How does a small protein grip a surface crowded with charges of both signs? That is the problem posed by this site on a rhodanese domain-containing protein from Neopterygii. Its helices present arginines and glutamates, while its loops supply serine, cysteine, glutamine and valine. Water already solvates the charged groups well, so a binder must make up for whatever water it displaces.

Target sequence: MASSDKEISYSDLKALLAKGSGLVVDVRSKEEVDRGRIPGSIHIPVENVESDMSLDTSEFQSKFGVVKPSLDSSELVFHCQVGRRGAVATEKARGLGFKNARNYAGGYREWSEKGACPSGWGRCSTRPPG

Starting minibinder, 65 residues: QELNDIRMFLREGMIESAEDMLEIMRGRRLSGAQRRRWNRLYRIFRPKRRVYKRRKLRKKLLQNQ

This is the structural model for those sequences.
Amino acid sequence: MASSDKEISYSDLKALLAKGSGLVVDVRSKEEVDRGRIPGSIHIPVENVESDMSLDTSEFQSKFGVVKPSLDSSELVFHCQVGRRGAVATEKARGLGFKNARNYAGGYREWSEKGACPSGWGRCSTRPPG
Amino acid sequence: QELNDIRMFLREGMIESAEDMLEIMRGRRLSGAQRRRWNRLYRIFRPKRRVYKRRKLRKKLLQNQ
Repeated sequence: MASSDKEISYSDLKALLAKGSGLVVDVRSKEEVDRGRIPGSIHIPVENVESDMSLDTSEFQSKFGVVKPSLDSSELVFHCQVGRRGAVATEKARGLGFKNARNYAGGYREWSEKGACPSGWGRCSTRPPG
Repeated sequence: QELNDIRMFLREGMIESAEDMLEIMRGRRLSGAQRRRWNRLYRIFRPKRRVYKRRKLRKKLLQNQ
């Protein structure tokens, strides 16, 4: 389906993160990110996506500590809590020329739910270590 | 369900997540009872969003000065 070209599944996101070559951008508010984030993601609030993704390569690396993705990267992913802001961010990035940017529509809600019970543990602890 | 999620987001101060879910559900076909609940949550949300946005602007200005 055409809309699936703009989205990435949980399984594919895990695979992308394991490769370490992509970039996952959390577009939630700072308050939401402070409550927990996907390991390896960088934080760009949705209102800043156009400006921050327009920074040149050296400015981007200086600000975020990671290499700025190329315009044709297929490993650029945006996400939010429940999918809406991530879709907005993805469209903003595509408008800047990141034509293969994708939205992790399941968002941190899905990530945290599946991360709480990875690999079918018999009893899951949902509390982080103290 | 999503209406319960909105209430939780508002209680926890996750205002942008509440806004997202409210806007997702605005365009859905809801029962009359669900629409009334949505309306109530939206009325609770609006003043919280105003406070949230004002606080965020003030914090940004203090950090940039």

Every structure and outcome here comes from computation, and none from an assay. Each candidate is made from, and ranked against, the best design so far, called the template. Residues belong to the binder unless marked as the target's.

Would the Glu16Trp candidate be expected to bind less well than the starting template?

Prediction: Yes, far less well. In helix 2, Glu16 forms a salt bridge with target Arg85, although it also lies near the like charge of target Glu32. Tryptophan replaces that charge with a bulky ring, which may suit this polar spot poorly, and the binder can no longer be placed reliably.

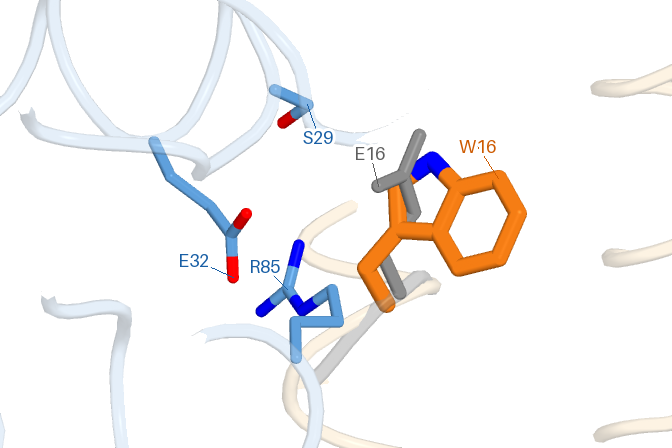
Glu16Trp, with the old side chain gray, the new one orange, and target Ser29, Glu32 and Arg85 blue. The close-ups each come from a single predicted structure, whose polar contacts are dashed; only those that persist from model to model count as bonds in the text.

Would you expect Tyr52Glu to destabilise the complex?

Prediction: Yes, the complex is likely destabilised. Tyr52, in helix 3, only grazes target Ser29, yet with glutamate the binder's position becomes uncertain. So light a contact does not explain the loss.

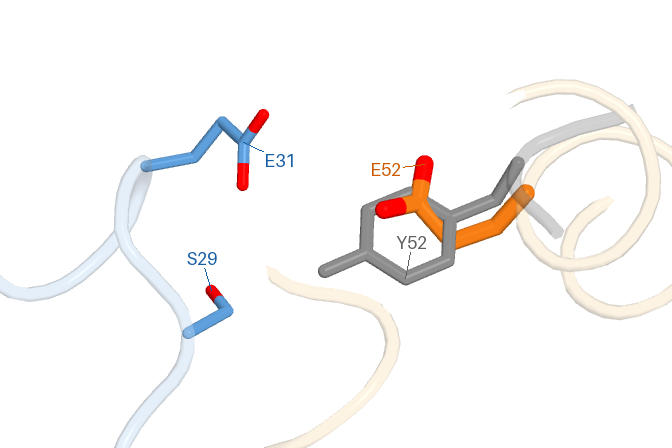
Tyr52Glu beside target Ser29 and Glu31.

Does Gln1Ser match, exceed or fall short of the template's predicted binding?

Prediction: It exceeds it. Glutamine at the binder's tip has no lasting partner, whereas serine brushes target Arg109. A smaller residue may fit more easily, though that touch is thin evidence. Ser1 is carried forward in the new template.

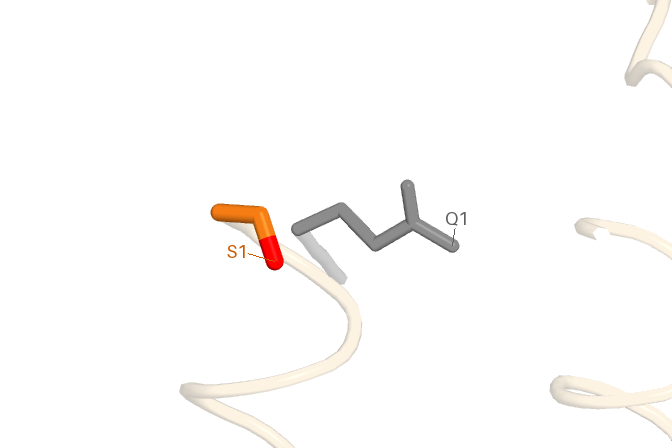
Gln1Ser, with no target residue near enough to draw.

Would a candidate with Glu16Asp and Lys56Arg be expected to bind less well than the template?

Prediction: Yes, far less well. In helix 3, Arg56 keeps lysine's salt bridge to target Glu47. Aspartate, one carbon shorter than glutamate, loses the bridge to target Arg85 while staying near target Glu32. Ser17's hydrogen bond to target Arg85 and Lys59's bridge to target Glu31 also go. Insufficient reach at position 16 is a plausible cause, but the mutations are not separated.

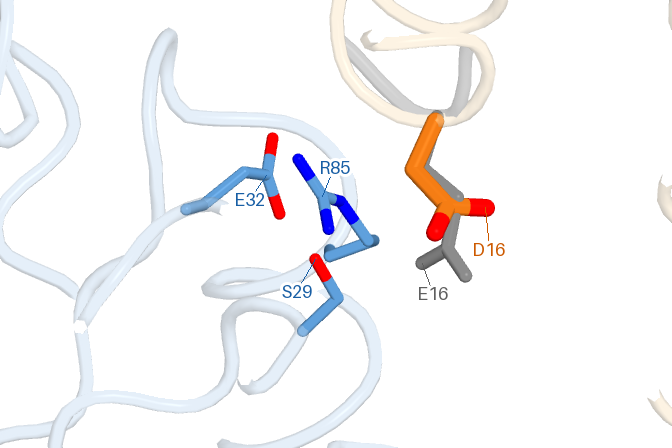
Glu16Asp among target Ser29, Glu32 and Arg85.

Would you expect Glu2Gln to destabilise the complex?

Prediction: No, stability likely stays about the same. Glu2, in helix 1, makes only glancing contact with target Arg109, and glutamine makes no consistent contact. This charge appears dispensable, but the template stays as it is.

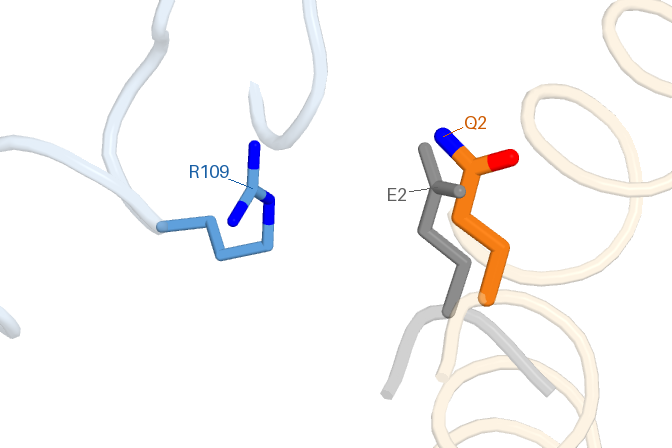
Glu2Gln and target Arg109.

With Glu2Phe and Ile24Leu together, does predicted binding hold, rise or fall?

Prediction: It falls. Phe2 rests against target Arg109, and Leu24, in helix 2, keeps isoleucine's contact with target Arg84 while adding target Val82. Ser17 loses its hydrogen bond to target Arg85. Extra packing evidently need not help, and these contacts do not identify the cause.

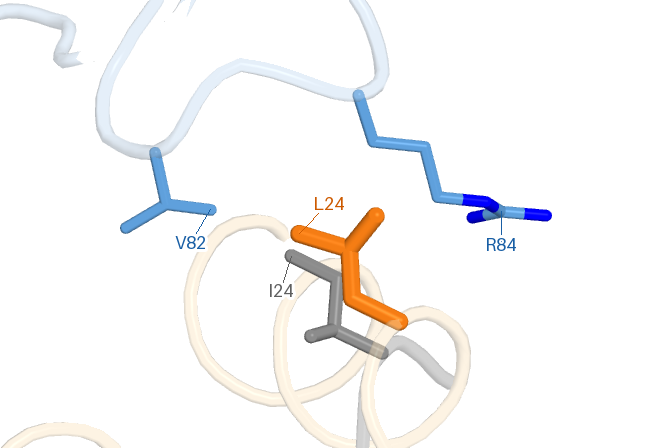
Ile24Leu beside target Val82 and Arg84.

Would the candidate carrying Phe9Trp and Leu61Phe be expected to bind less well than the template?

Prediction: No, it should bind far better. Phe9, in helix 1, lies against target Gln81 and Val82, and tryptophan keeps both while reaching target Arg109. Position 61, in helix 3, has no regular target contact with either side chain. A broad indole ring suits arginine's flat guanidinium group, making Trp9 the likelier contributor, though neither mutation is tested alone. The gain comes despite the loss of Ser17's hydrogen bond to target Arg85. Both mutations enter the template.

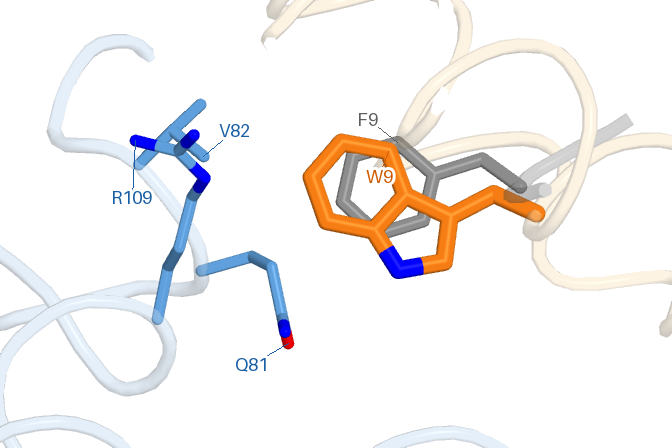
Phe9Trp with target Gln81, Val82 and Arg109.

Would you expect Asp5His with Glu16Met to destabilise the complex?

Prediction: Yes, it is likely to be greatly destabilised. His5, in helix 1, still touches target Arg109, and Met16 lies against target Arg85, but the salt bridges to both arginines disappear. Met21 also loses contact with target Arg109. Packing seems a poor substitute for charge pairing, although each mutation's share is unknown.

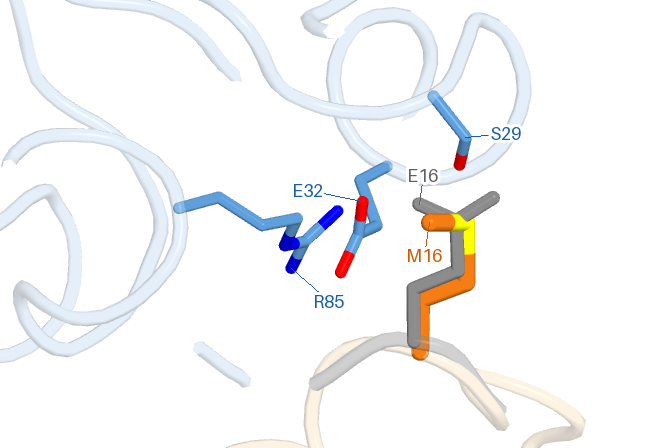
Glu16Met among target Ser29, Glu32 and Arg85.

Does Met14Tyr with Glu23Gly match, exceed or fall short of the template's predicted binding?

Prediction: It falls short. In the loop after helix 1, Tyr14 keeps methionine's contacts with target Glu32 and Arg35, hydrogen-bonds to the latter and reaches target Glu31. Gly23 gives up most of glutamate's contact with target Arg84 and may loosen helix 2. Trp9 also parts from target Arg109, and Glu12 loses its backbone hydrogen bond to target Arg35. Together these losses may outweigh the additions.

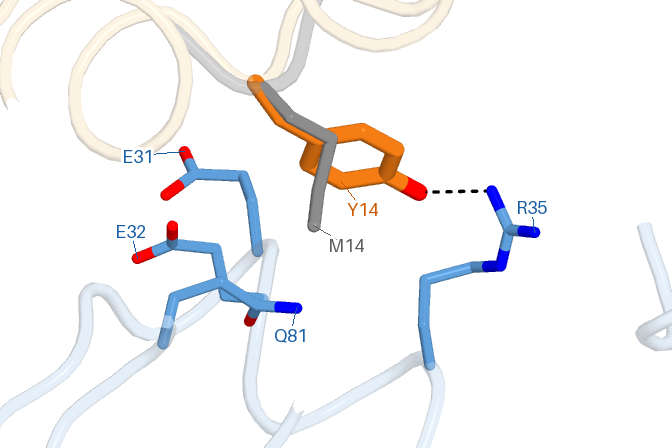
Met14Tyr with target Glu31, Glu32, Arg35 and Gln81.

Would a candidate with Glu12Tyr and Glu16Asp be expected to bind less well than the template?

Prediction: Yes, less well. Glu12, in helix 1, holds target Arg35 through a salt bridge and a backbone hydrogen bond, whereas tyrosine merely skims it. Asp16 again misses target Arg85 while remaining near target Glu32. Either lost pairing could contribute.

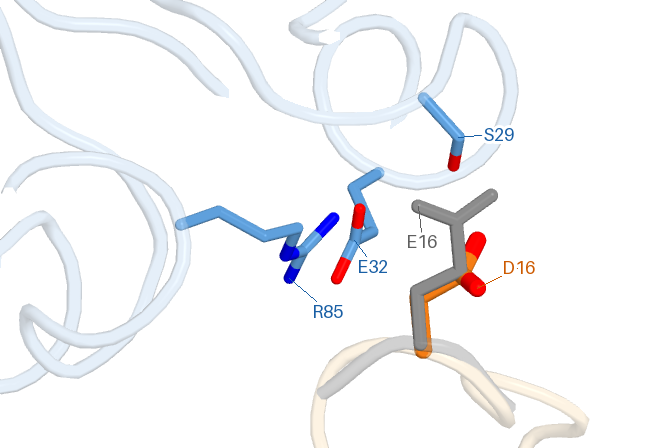
Glu16Asp beside target Ser29, Glu32 and Arg85.

Would you expect Asp20Phe with Glu23Lys to destabilise the complex?

Prediction: Yes, and probably severely. In helix 2, Asp20 bridges target Arg84 and Arg85, while Glu23 leans on the former. The candidate has no trustworthy placement, so its contacts are unknown. Removing acids and adding a positive charge beside these arginines plausibly turns attraction into repulsion.

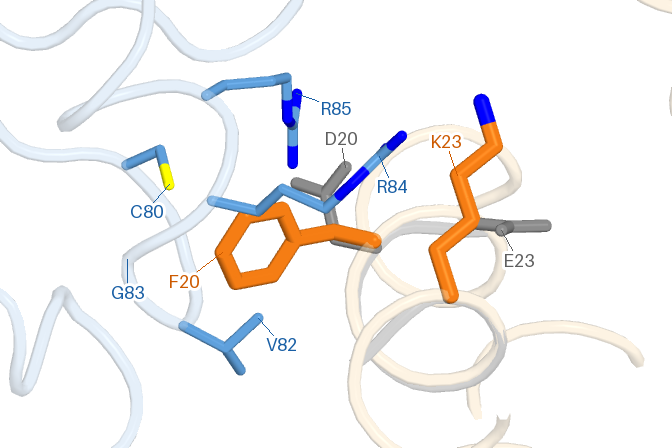
Asp20Phe and Glu23Lys laid onto the template's pose, with target Val82, Arg84 and Arg85.

With Glu2Ile and Tyr52Lys, does predicted binding hold, rise or fall?

Prediction: It falls sharply. Ile2 brushes target Arg109 as glutamate does, while Lys52 loses tyrosine's light contacts with target Ser29 and Glu31. Elsewhere, Glu12 and Ile24 gain packing against target Arg35 and Val82 respectively, but Met21 leaves target Arg109, and Glu16 trades its salt bridge with target Arg85 for simple contact. This suggests a shifted interface, which neither mutation's own contacts explain.

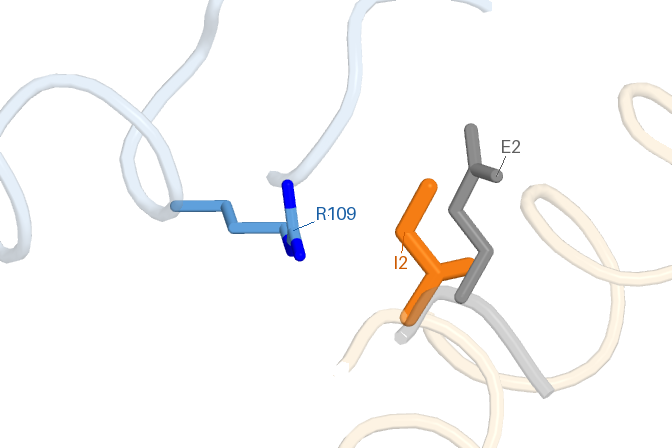
Glu2Ile and target Arg109.

Would the candidate carrying Ser17Tyr and Tyr52Phe be expected to bind less well than the template?

Prediction: Yes, far less well. Ser17, in helix 2, sits against target Gln81 and hydrogen-bonds to target Glu32, partly through the backbone. With both mutations, no dependable arrangement emerges. Tyrosine may be too large for serine's place, although removing the hydroxyl of Tyr52, near target Ser29 and Glu31, could also matter.

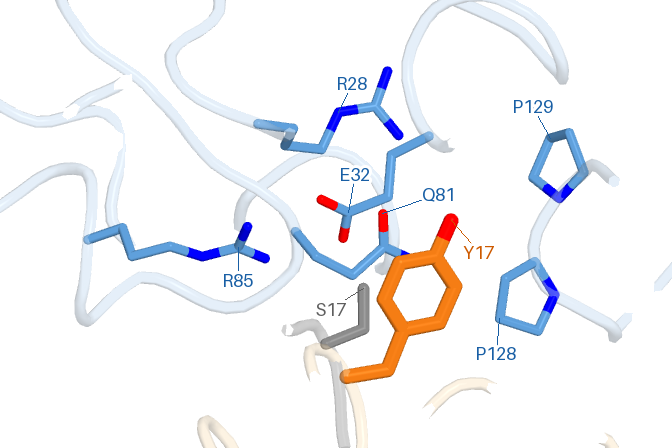
Ser17Tyr among target residues including Glu32, Gln81 and Arg85.

Would you expect Ser1Tyr with Met14Gln to destabilise the complex?

Prediction: Yes, a large loss of stability is likely. Tyr1 loses serine's faint touch on target Arg109, and Gln14 keeps target Arg35 but lets go of target Glu32. Glu12's backbone hydrogen bond to target Arg35 disappears, though Ile24 gains contact with target Val82. Methionine may seat this loop better than a polar amide does, but position 1 could share the blame.

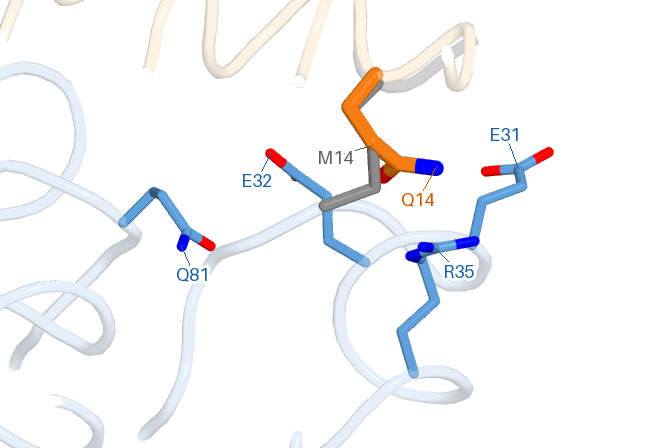
Met14Gln with target Glu31, Glu32, Arg35 and Gln81.

Does Trp38Tyr match, exceed or fall short of the template's predicted binding?

Prediction: It roughly matches it. Neither ring at this helix 3 position engages the target consistently, which probably explains the indifference. The template keeps Trp38.

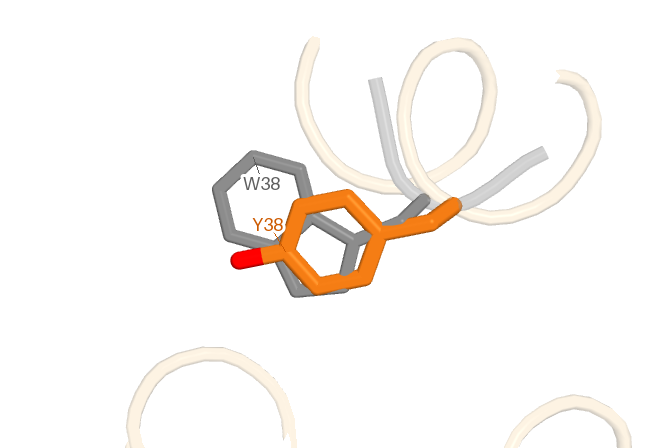
Trp38Tyr, with no target residue close enough to show.

Would a candidate with Glu12Lys and Glu16Tyr be expected to bind less well than the template?

Prediction: Yes, far less well. The acids that pair with target Arg35 and Arg85 are both removed, and one becomes a positive charge. Where the binder would sit is now unclear, but lost charge complementarity is a reasonable explanation.

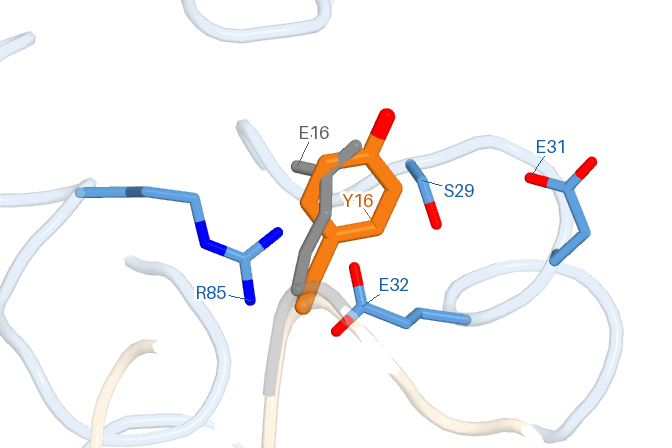
Glu16Tyr laid onto the template's pose, with target Ser29, Glu31, Glu32 and Arg85.

Would you expect Ser1Thr with Ser17Glu to destabilise the complex?

Prediction: Yes, it is likely to be strongly destabilised. Ser1 only grazes target Arg109, whereas Ser17 hydrogen-bonds to target Glu32, and a glutamate there could both crowd and repel that partner. This remains an inference, since the mutations come together and the candidate cannot be positioned with confidence.

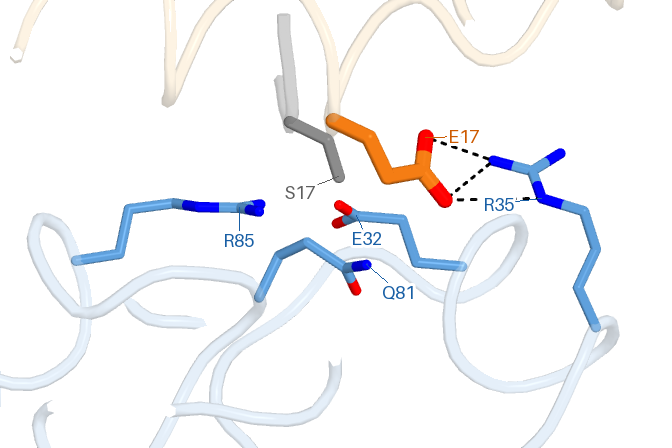
Ser17Glu among target Glu32, Arg35, Gln81 and Arg85.

With Ser1Glu and Glu2Asn, does predicted binding hold, rise or fall?

Prediction: It holds about level. Asn2 turns a marginal contact with target Arg109 into a hydrogen bond, while position 1 and Met21 lose touch with that arginine. The changes may offset each other, and the template is unchanged.

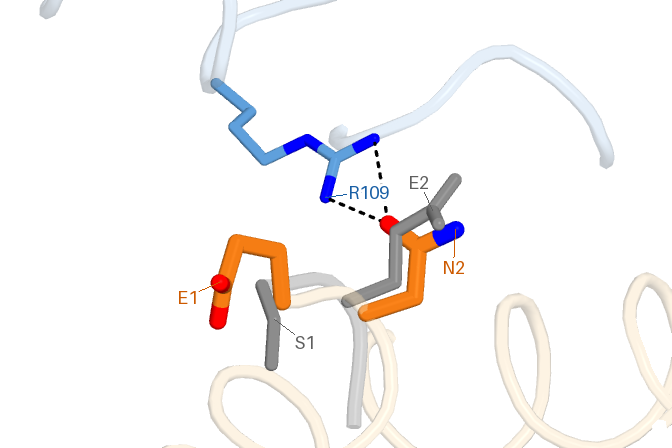
Ser1Glu and Glu2Asn with target Arg109.

The best design overall therefore carries Gln1Ser, Phe9Trp and Leu61Phe. It is predicted to bind far better than the start, with a confidently modelled interface.

Final sequence: SELNDIRMWLREGMIESAEDMLEIMRGRRLSGAQRRRWNRLYRIFRPKRRVYKRRKLRKKFLQNQ

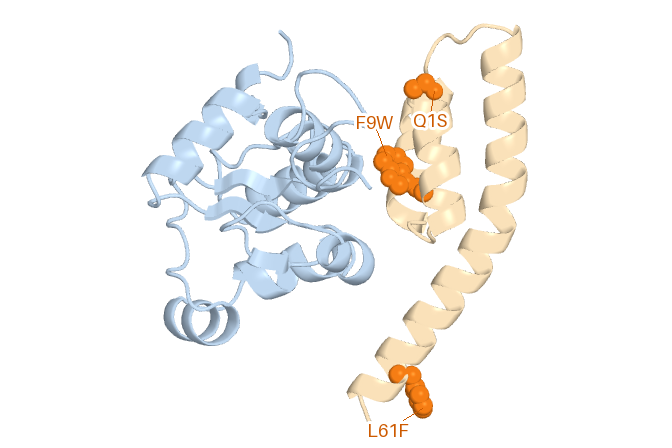
The whole final complex, with the target pale blue, the binder pale orange and the side chains that differ from the start as orange spheres.

So what does this target want from a binder? The predictions favor acids placed to meet its arginines: Asp5 for target Arg109, Glu12 for target Arg35, Glu16 for target Arg85, and Asp20 for target Arg84 and Arg85. Reach seems to matter alongside charge, since every candidate replacing Glu16 ranks lower, even those with aspartate. In helix 3, Lys56 and Lys59 supply the opposite charge to target Glu47 and Glu31.

Among these charges, the predictions favor a broad aromatic at position 9, spanning target Gln81, Val82 and Arg109, and a small hydrogen-bonding side chain at position 17, facing target Glu32. Met14, Met21, Glu23 and Ile24 complete the packing, and serine is preferred to glutamine at position 1. Positions 2 and 38 tolerate conservative changes.

The changes to avoid appear to be removing or reversing the bridging acids, putting bulk or negative charge at position 17, and replacing Tyr52, however light its contacts look. Much of this rests on paired mutations, so the predictions support the overall pattern more firmly than the role of any one residue.